Side-chain changes in a minibinder against a DUF4329 domain-containing protein

A protein surface that mixes small nonpolar side chains with tyrosines and charged groups poses a problem of both shape and solvation: a partner must fill the low spots, clear the rings and compensate any polar group that it takes out of water. The site considered here, on a DUF4329 domain-containing protein from Rhodobacterales, was such a surface, formed mainly by a helix with strand and loop residues alongside.

Target sequence: MRSILALLLVLAHPALAQHKKPEHAAAYYALREIQQRSVEESREYCGFIGYDSAGVLRTTPASPGTLASCTIKPAPRDWTVVASYHSHGGWTEQYDDEVPSPTDMYSDINSQTNGYVGTPGGRIWFFDWQRRVAVQLCGLGCLYQDPIFTTRGSRSVRDRYAFEQLLNRFGE

Starting minibinder, 68 residues: MKFTEPEIKFFESLVDDAKEDAEESGNLGELSEIFEELDEFLYRARYSPDVDDEDKFSAFFSALLRLQ

Modelled complex:
């Protein structure tokens, strides 16, 4: 019984290792396309990342949202959706927009999909819904940065957060 | 086309991770031409950024997506 478990882990190795790198690249490409518009219009943009029926990784066209929310249009029914992406719009001191929010992470967990976030400072975050960890894939200025963005008086941002650490950051 | 230092480091990490996956799968030699193309793009992105090369940028990400 114990040997069977170890064998299963070995057999899964190569397939699991390949899925995240194309997903990260697709998320970057999608976020890069909408980031400047998101900042200039002070509104979120959002979409899905998934495999079409031919097994090709694709992103949906971004849907325009509001200042602080975005409703993603359904992906084609024959896709296997693996992640979502959205931008946080322009910089404001009213919101803690340089990290994924509890709402972002709960949505990812409930949908059983990974989440990617582009921030006003130009960061990219990856939330692994299964491990419940947010990782800063790319730092300040990776994406177009809001010209009014400033680190003065803003909260510090780590390279990585466990889900519970981000909940604590938001007082939840 | 100009890229920021964080962007270039991100691209480099994607290529490095793809090479690691190919090595673990025994495919590094089979994929050597693709990795040469990716490495050439990274070199140009860092050292020759004044050329507008949108087609090469799109090809870079297309190649990365094909390495799934």
């Amino acid at each position: 019984m114990r040997s069977i478990l170890a064998l299963l882990l070995v057999l899964a190795h190569p397939a699991l290792a390949q899925h995240k790198k194309p997903e990260h690249a697709a998320a970057y490409y999608a976020l890069r396309e909408i980031q400047q518009r998101s900042v200039e219009e002070s509104r979120e943009y959002c979409g899905f990342i998934g495999y079409d029926s031919a097994g090709v990784l694709r992103t949906t066209p971004a849907s325009p949202g509001t200042l602080a929310s975005c409703t993603i249009k359904p992906a084609p029914r024959d896709w296997t959706v693996v992640a979502s992406y959205h931008s946080h719009g322009g910089w404001t001191e009213q919101y803690d927009d340089e990290v994924p929010s509890p709402t972002d992470m709960y949505s990812d967990i409930n949908s059983q999909t990974n989440g990617y976030v582009g921030t006003p400072g130009g960061r990219i975050w990856f939330f692994d819904w299964q491990r419940r960890v947010a990782v800063q894939l790319c730092g300040l200025g990776c994406l177009y940065q809001d010209p009014i963005f400033t680190t003065r008086g803003s909260r510090s941002v780590r390279d990585r957060y466990a889900f519970e650490q981000l909940l604590n950051r938001f007082g939840e | 086309m100009k890229f920021t230092e964080p962007e270039i480091k991100f691209f480099e990490s994607l290529v490095d991770d793809a090479k690691e996956d190919a090595e673990e799968s025994g495919n590094l030699g089979e994929l050597s031409e693709i990795f040469e193309e990716l490495d050439e793009f990274l070199y140009r992105a860092r050292y020759s950024p004044d050329v507008d090369d949108e087609d090469k940028f799109s090809a870079f990400f297309s190649a990365l997506l094909r390495l799934q």

All structures and binding outcomes were computed, not measured, and may be mistaken. Residues below belong to the binder unless identified as the target's.

The starting model presented helices 1 and 3 to the site. In helix 1, E7 formed a hydrogen bond with target Y28 and a salt bridge with target R32, while F10 lay against target H24, Y28, L137 and C138. F11 met target Y28, and L14 met target A25. Helix 3 placed F57 and F61 against target Y28 and Y29, and L65 against target P22 and A26. This design was the first running best, and each variant was made from the running best of the moment.

Carrying P6->M/E7->I/Q68->M, the binder was predicted to be greatly impaired relative to the running best. P6 had rested on target C142, and the terminal Q68 on target P22. No reliable placement emerged for the variant. Isoleucine could not have supplied the polar bonds of E7, a plausible cost that was not separated from the other mutations.

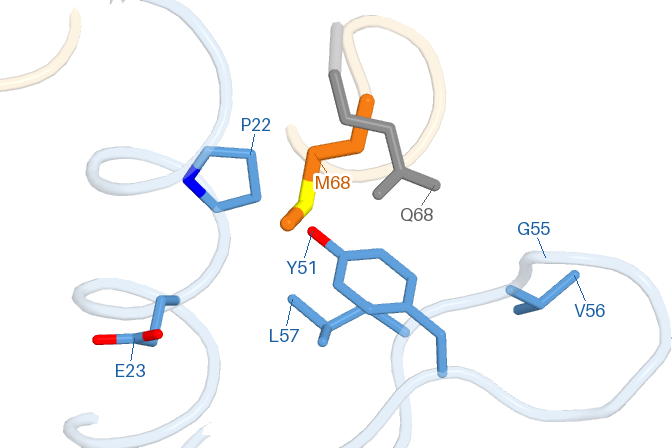
Q68->M overlaid on the earlier pose near target P22, V56 and L57, with the old side chain gray, the new one orange and target residues blue. In every panel, a dashed line is a polar contact in that particular model; the text goes by what most predictions agree on, which may be fewer bonds.

The predicted effect of F11->V/F57->Q/F61->Y on binding was strongly negative. V11 still reached target Y28, and Y61 gained a hydrogen bond to it but left target A25. Q57 exchanged broad packing over target Y28, Y29 and R32 for a hydrogen bond to that arginine. The new polar bonds apparently did not repay the lost nonpolar contact, perhaps because water offers an exposed group similar bonds.

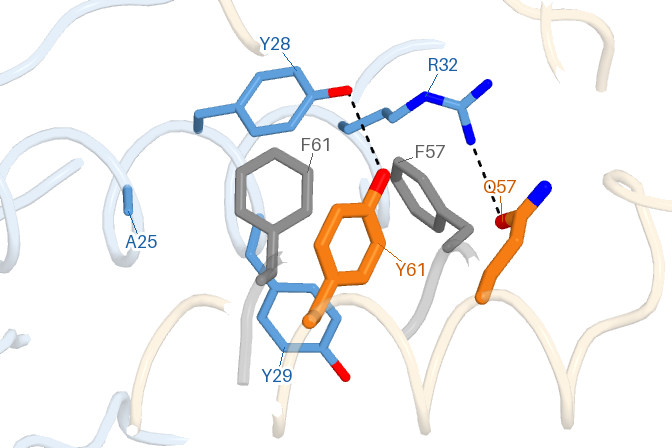
F61->Y and F57->Q with target A25, Y28, Y29 and R32.

Against the target, the P6->W/F10->N/D21->H variant was computed to perform far worse than the running best. All of these positions lay in helix 1, where D21 had made no lasting contact. The bound arrangement was too uncertain to interpret. A small amide seemed a poor substitute for the F10 ring, which had spanned the target's helix and strand, although a bulky tryptophan beside target C142 could also have interfered.

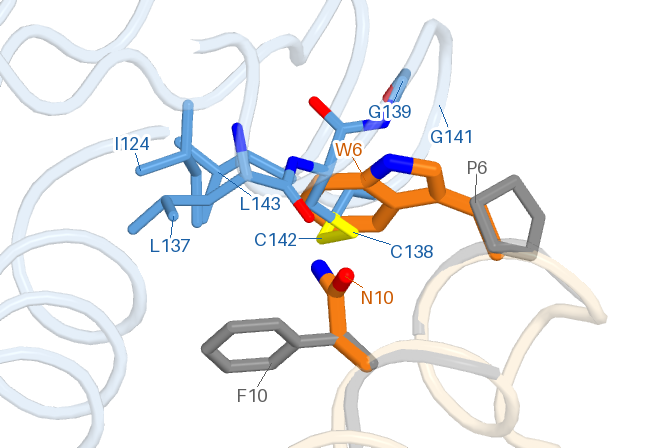
P6->W and F10->N overlaid on the earlier pose near target L137, C138, G141 and C142.

E7->D/E54->P gave a worse predicted binder. D7, shorter by a methylene, retained the bonds to target Y28 and R32, but the binder shifted, taking T4 away from target G141 and P6 away from target C142. Position 54 in helix 3 had no stable partner in either form. The shorter acid may have drawn the binder into a position that suited its other side chains less well, though an effect of proline remained possible.

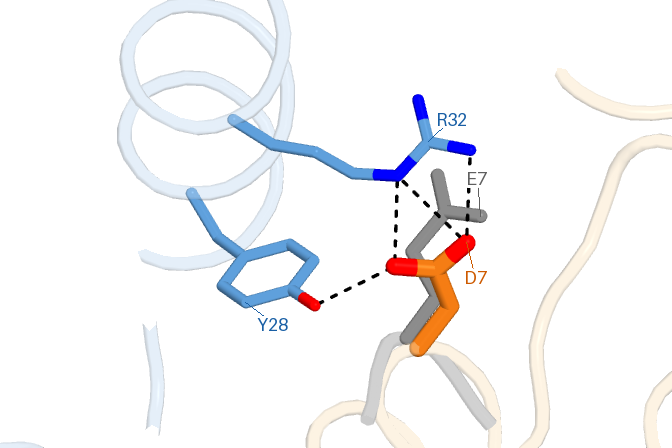
E7->D with target Y28 and R32, the old binder superposed on the new pose.

F11->I/D21->S/L67->F appeared detrimental to modelled binding. I11 kept contact with target Y28, and neither position 21 nor position 67, in helix 3, engaged the target steadily before or after. The binder moved, and F10 parted from target H24. Replacing a flat ring with a branched side chain may have disturbed the neighboring packing, but contacts were gained elsewhere and the cause was unclear.

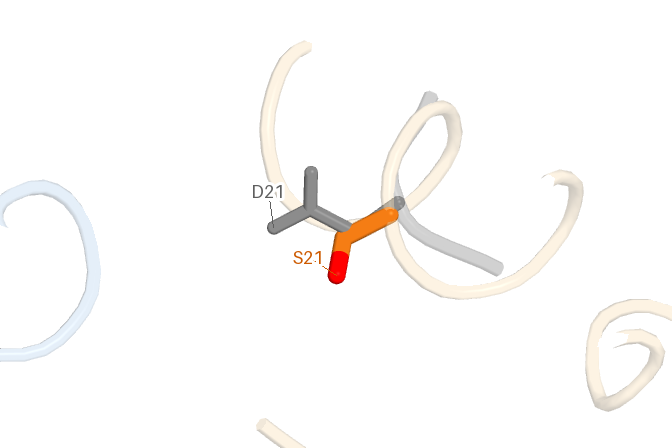
D21->S, the old binder superposed on the new pose, with no target residue near enough to draw.

With E7->F/F10->M/F61->I, the binder was expected to be severely impaired compared with the running best. Each replaced residue had touched target Y28, and the variant could not be placed with confidence. Removing the acid that paired with target R32 while reshaping the packing around that tyrosine probably disrupted the center of the interface.

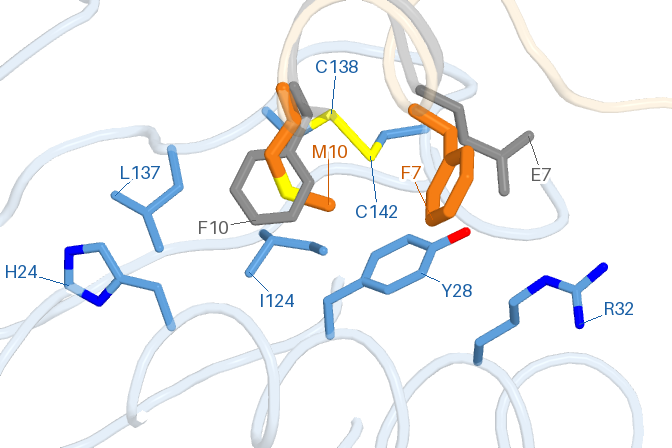
E7->F and F10->M overlaid on the earlier pose near target H24, Y28, R32, L137 and C138.

The computed effect of F61->L/L65->S on binding was negative. In helix 3, L61 touched only target P22, whereas phenylalanine had covered target A25, Y28 and Y29. S65 merely grazed target P22 and no longer reached target A26. D21 acquired a salt bridge with target K21, but T4 lost its hold on target G141. The smaller side chains seemed to leave the target helix poorly covered in this pose.

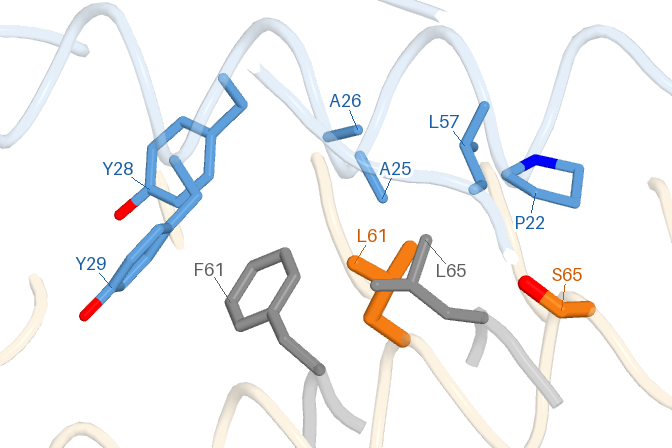
F61->L and L65->S with target P22, A25, A26, Y28, Y29 and L57.

The P6->S/F61->L variant performed far worse than the running best in the prediction. S6 stayed against target C142 and hydrogen-bonded to the backbone of target L140, while L61 retained only target A25. E7 also lost its salt bridge with target R32. That loss and the thinner packing at position 61 were plausible causes, although neither mutation was tested alone.

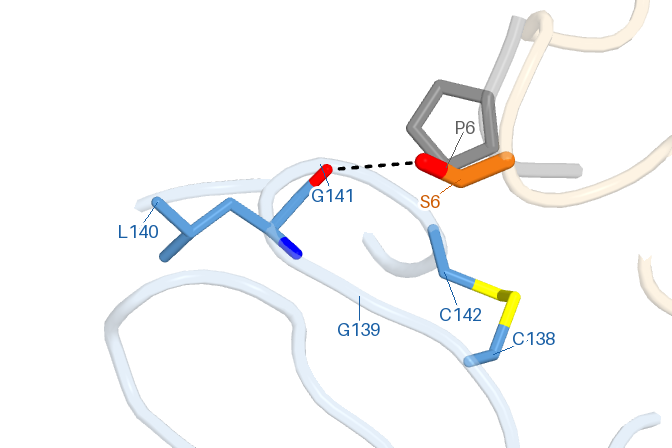
P6->S with target C138, G139, L140, G141 and C142.

P6->E/F10->I/L14->A made a far worse predicted binder. These helix 1 positions had touched target C142, the patch around target L137, and target A25, respectively, and the variant found no convincing bound position. Shrinking the side chains at positions 10 and 14 probably removed needed nonpolar surface, although the added charge may also have contributed.

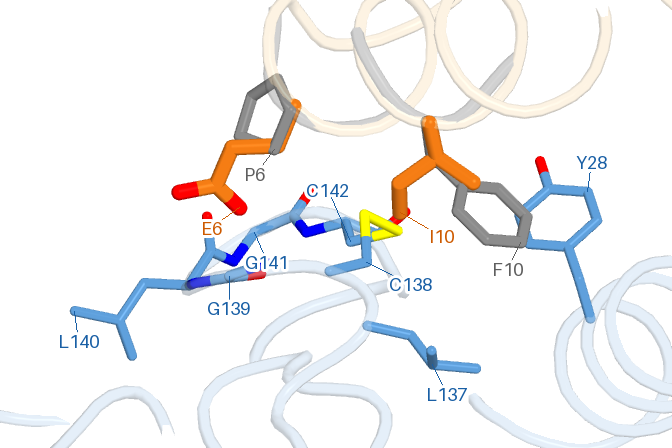
F10->I and P6->E overlaid on the earlier pose near target Y28, L137, C138 and C142.

E7->D/F61->L/L65->S appeared beneficial to predicted binding, and all of its mutations entered the running best. The binder settled into a new position. D7 hydrogen-bonded to target Y28, now with backbone involvement too, and kept the salt bridge to target R32. L61 covered target P22, A25 and A26, a low nonpolar patch suited to leucine, while S65 only brushed target P22. Contacts of T4 and P6 with the target loop gave way, and M1 came to lie against target R32 and E33.

F61->L/L65->S had been unfavorable without E7->D, so the shorter acid made the difference in this background. Yet E7->D had also appeared in an unfavorable variant, beside E54->P. The mutations thus seemed interdependent, perhaps because aspartate encouraged a shift that the slimmer helix 3 could accommodate.

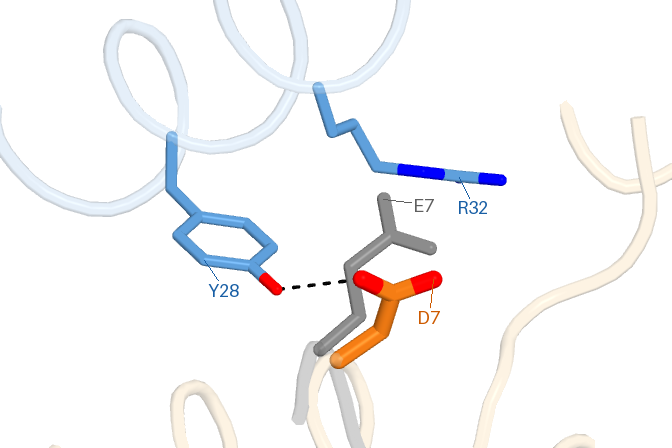
E7->D with target Y28 and R32, the old binder superposed on the new pose.

Carrying L14->F/F57->R, the binder was greatly impaired in predicted binding relative to the running best. L14 had lain against target H24 and A25, and F57 against target A25, A26 and Y29. No trustworthy complex was obtained. A ring at position 14 may have crowded the target helix, while arginine would have brought a charge onto a largely nonpolar patch.

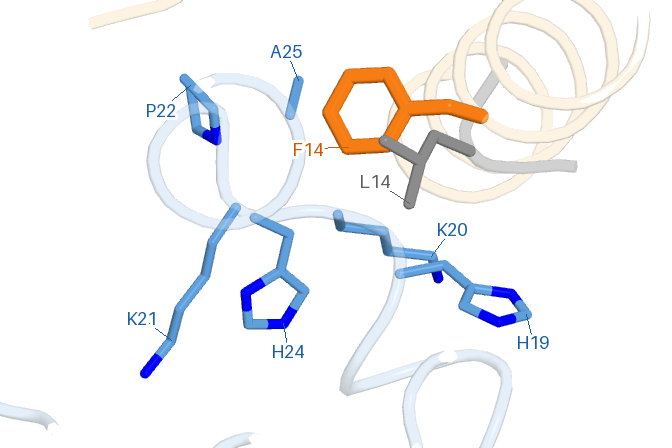
L14->F with target K21, P22, H24 and A25.

The modelled effect of M1->K/D7->Q/K19->R on binding was strongly negative. In the N-terminal loop, K1 kept none of the contacts of methionine with target R32 and E33. The neutral Q7 still hydrogen-bonded to target Y28 but reached toward the backbone of target C142, and the salt bridge disappeared. Position 19 in helix 1 remained unengaged. The binder shifted and F3 left target Y29 and R32, suggesting that the grip around the arginine mattered more than the contacts gained.

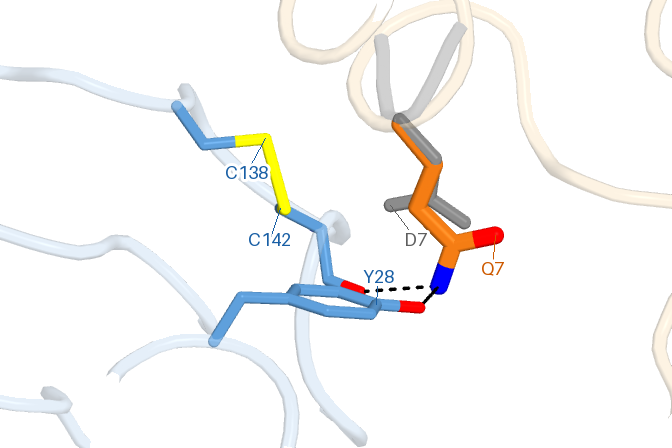
D7->Q with target Y28, C138 and C142, the old binder superposed on the new pose.

Against the target, the A18->L/D21->Q/L64->Y variant was predicted to perform worse than the running best. In helix 1, both the packing of A18 and the salt bridge of D21 with target K21 were lost, leaving only glancing contacts nearby. In helix 3, Y64 reached beyond target P22 and hydrogen-bonded to the backbone of target K20 and K21, but L61 parted from that proline. The larger residues may have displaced more useful contacts than they made.

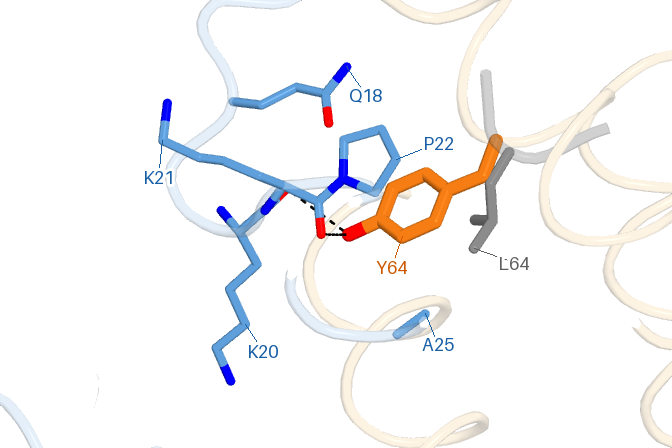
L64->Y with target Q18, K20, K21, P22 and A25.

P6->S/S58->Q gave a better predicted binder, and both mutations were carried forward. P6 had only skimmed target Y28 and C142, whereas S6 hydrogen-bonded to the backbone of the cysteine. In helix 3, the longer Q58 bonded to the backbone of target L57, where serine had lacked a steady partner. Either bond could have helped by anchoring an edge of the interface. P6->S had earlier been part of an unfavorable variant, so any benefit from it may have depended on the pose.

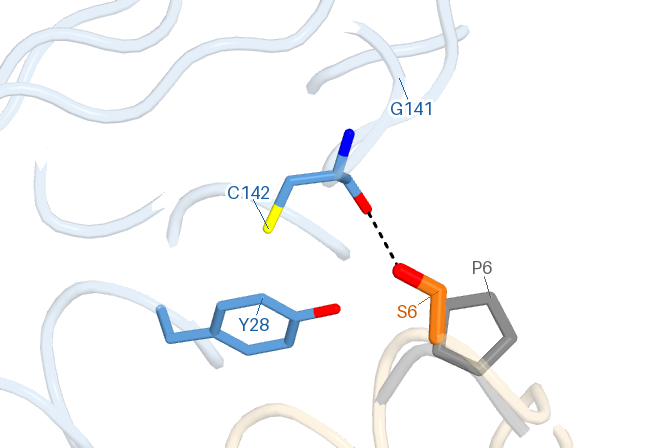
P6->S with target Y28, G141 and C142.

F60->H/L67->F appeared highly detrimental to computed binding. These helix 3 positions had made only marginal contact with target A25 and Q18, respectively, and neither replacement engaged the target. Farther away, K2 and F3 released target R32, and S6 lost its hydrogen bond. The local contacts did not explain so large an effect; F60 may have supported the binder's own fold.

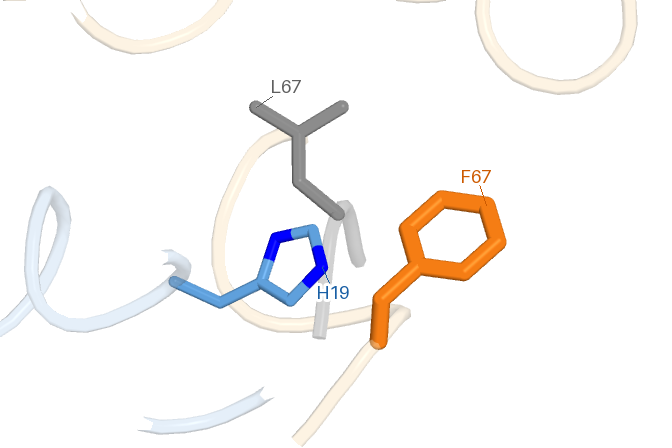
L67->F with target H19, the old binder superposed on the new pose.

Carrying F3->Y/E24->A/E54->P, the binder was improved in predicted binding and became the running best. Y3, in the N-terminal loop, lay against target Y29 and R32 as phenylalanine had. Position 24 in helix 1 remained without a partner, and position 54 still only grazed target Y29. Elsewhere, the loop residue D52 gained a hydrogen bond to target Y29 and a salt bridge to target R32, while S6 traded its hydrogen bond for packing against target C142. Proline may have helped position the nearby D52 in this pose, but no mutation was isolated.

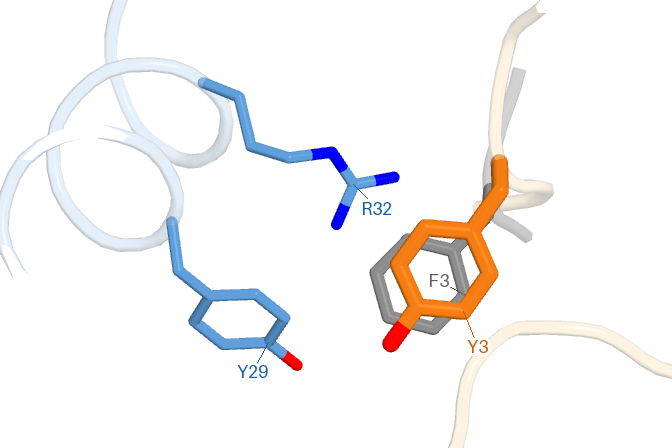
F3->Y with target Y29 and R32.

The expected effect of K2->R/L14->K/L61->K on binding was strongly negative. K2 had bonded to target R32 through backbone, which arginine could in principle also do. L14 had covered target H24 and A25, and L61 target P22, A25, A26 and L57. The variant's placement was unresolved, but the cost of burying lysines on this largely nonpolar surface was a likely cause.

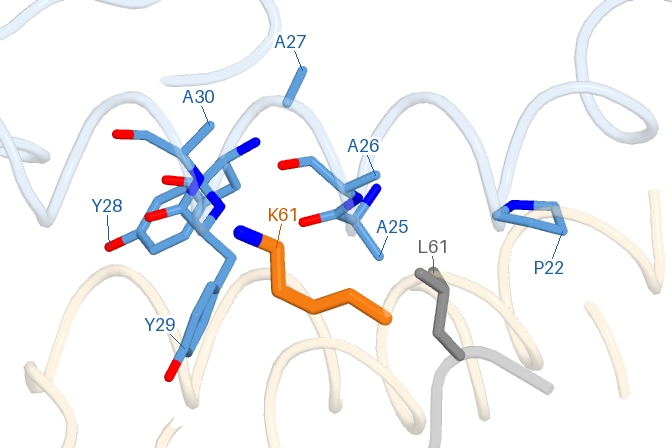
L61->K overlaid on the earlier pose near target P22, A25, A26 and Y29.

The F57->Q/L61->K variant was computed to perform worse than the running best. Q57 kept target Y29 but lost target A25 and A26. K61 lay along target A26 and Y29 and hydrogen-bonded to the backbone of target L57, leaving target P22 and A25. M1 and K2 also released target R32. Although F11 and F60 gained contacts, polar side chains again seemed a poor match for the alanine patch.

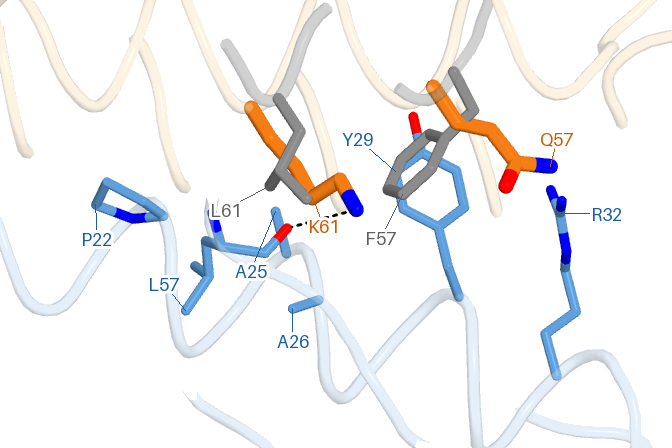
L61->K and F57->Q with target P22, A25, A26, Y29, R32 and L57.

The best design overall carried F3->Y/P6->S/E7->D/E24->A/E54->P/S58->Q/F61->L/L65->S. It was predicted to bind far better than the start, and its interface was modelled with confidence.

Final minibinder: MKYTESDIKFFESLVDDAKEDAEASGNLGELSEIFEELDEFLYRARYSPDVDDPDKFQAFLSALSRLQ

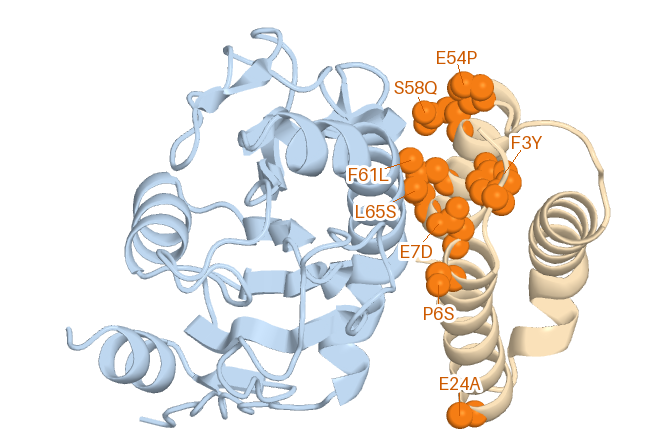
The final complex, with the target pale blue, the binder pale orange and side chains that differ from the start as orange spheres.

For this target, the predictions favored an acid at position 7 to engage target Y28 and R32, with aspartate preferred when accompanied by L61 and S65. They favored a nonpolar center, with F10 spanning target H24, Y28, L137 and C138, and with F11, L14, F57 and L61 covering the helix around target A25. At the edges, the favored design surrounded target R32 with M1, an aromatic residue at position 3 and the acidic D52, paired D21 with target K21, and placed a small S6 by target C142 and the amide of Q58 by the backbone of target L57. Because mutations came in groups, these preferences were largely inferred. The predictions disfavored variants that removed the acid at position 7, replaced F10, F11 or F60, added bulk near target K21, or put charged or strongly polar side chains at positions 14, 57 and 61.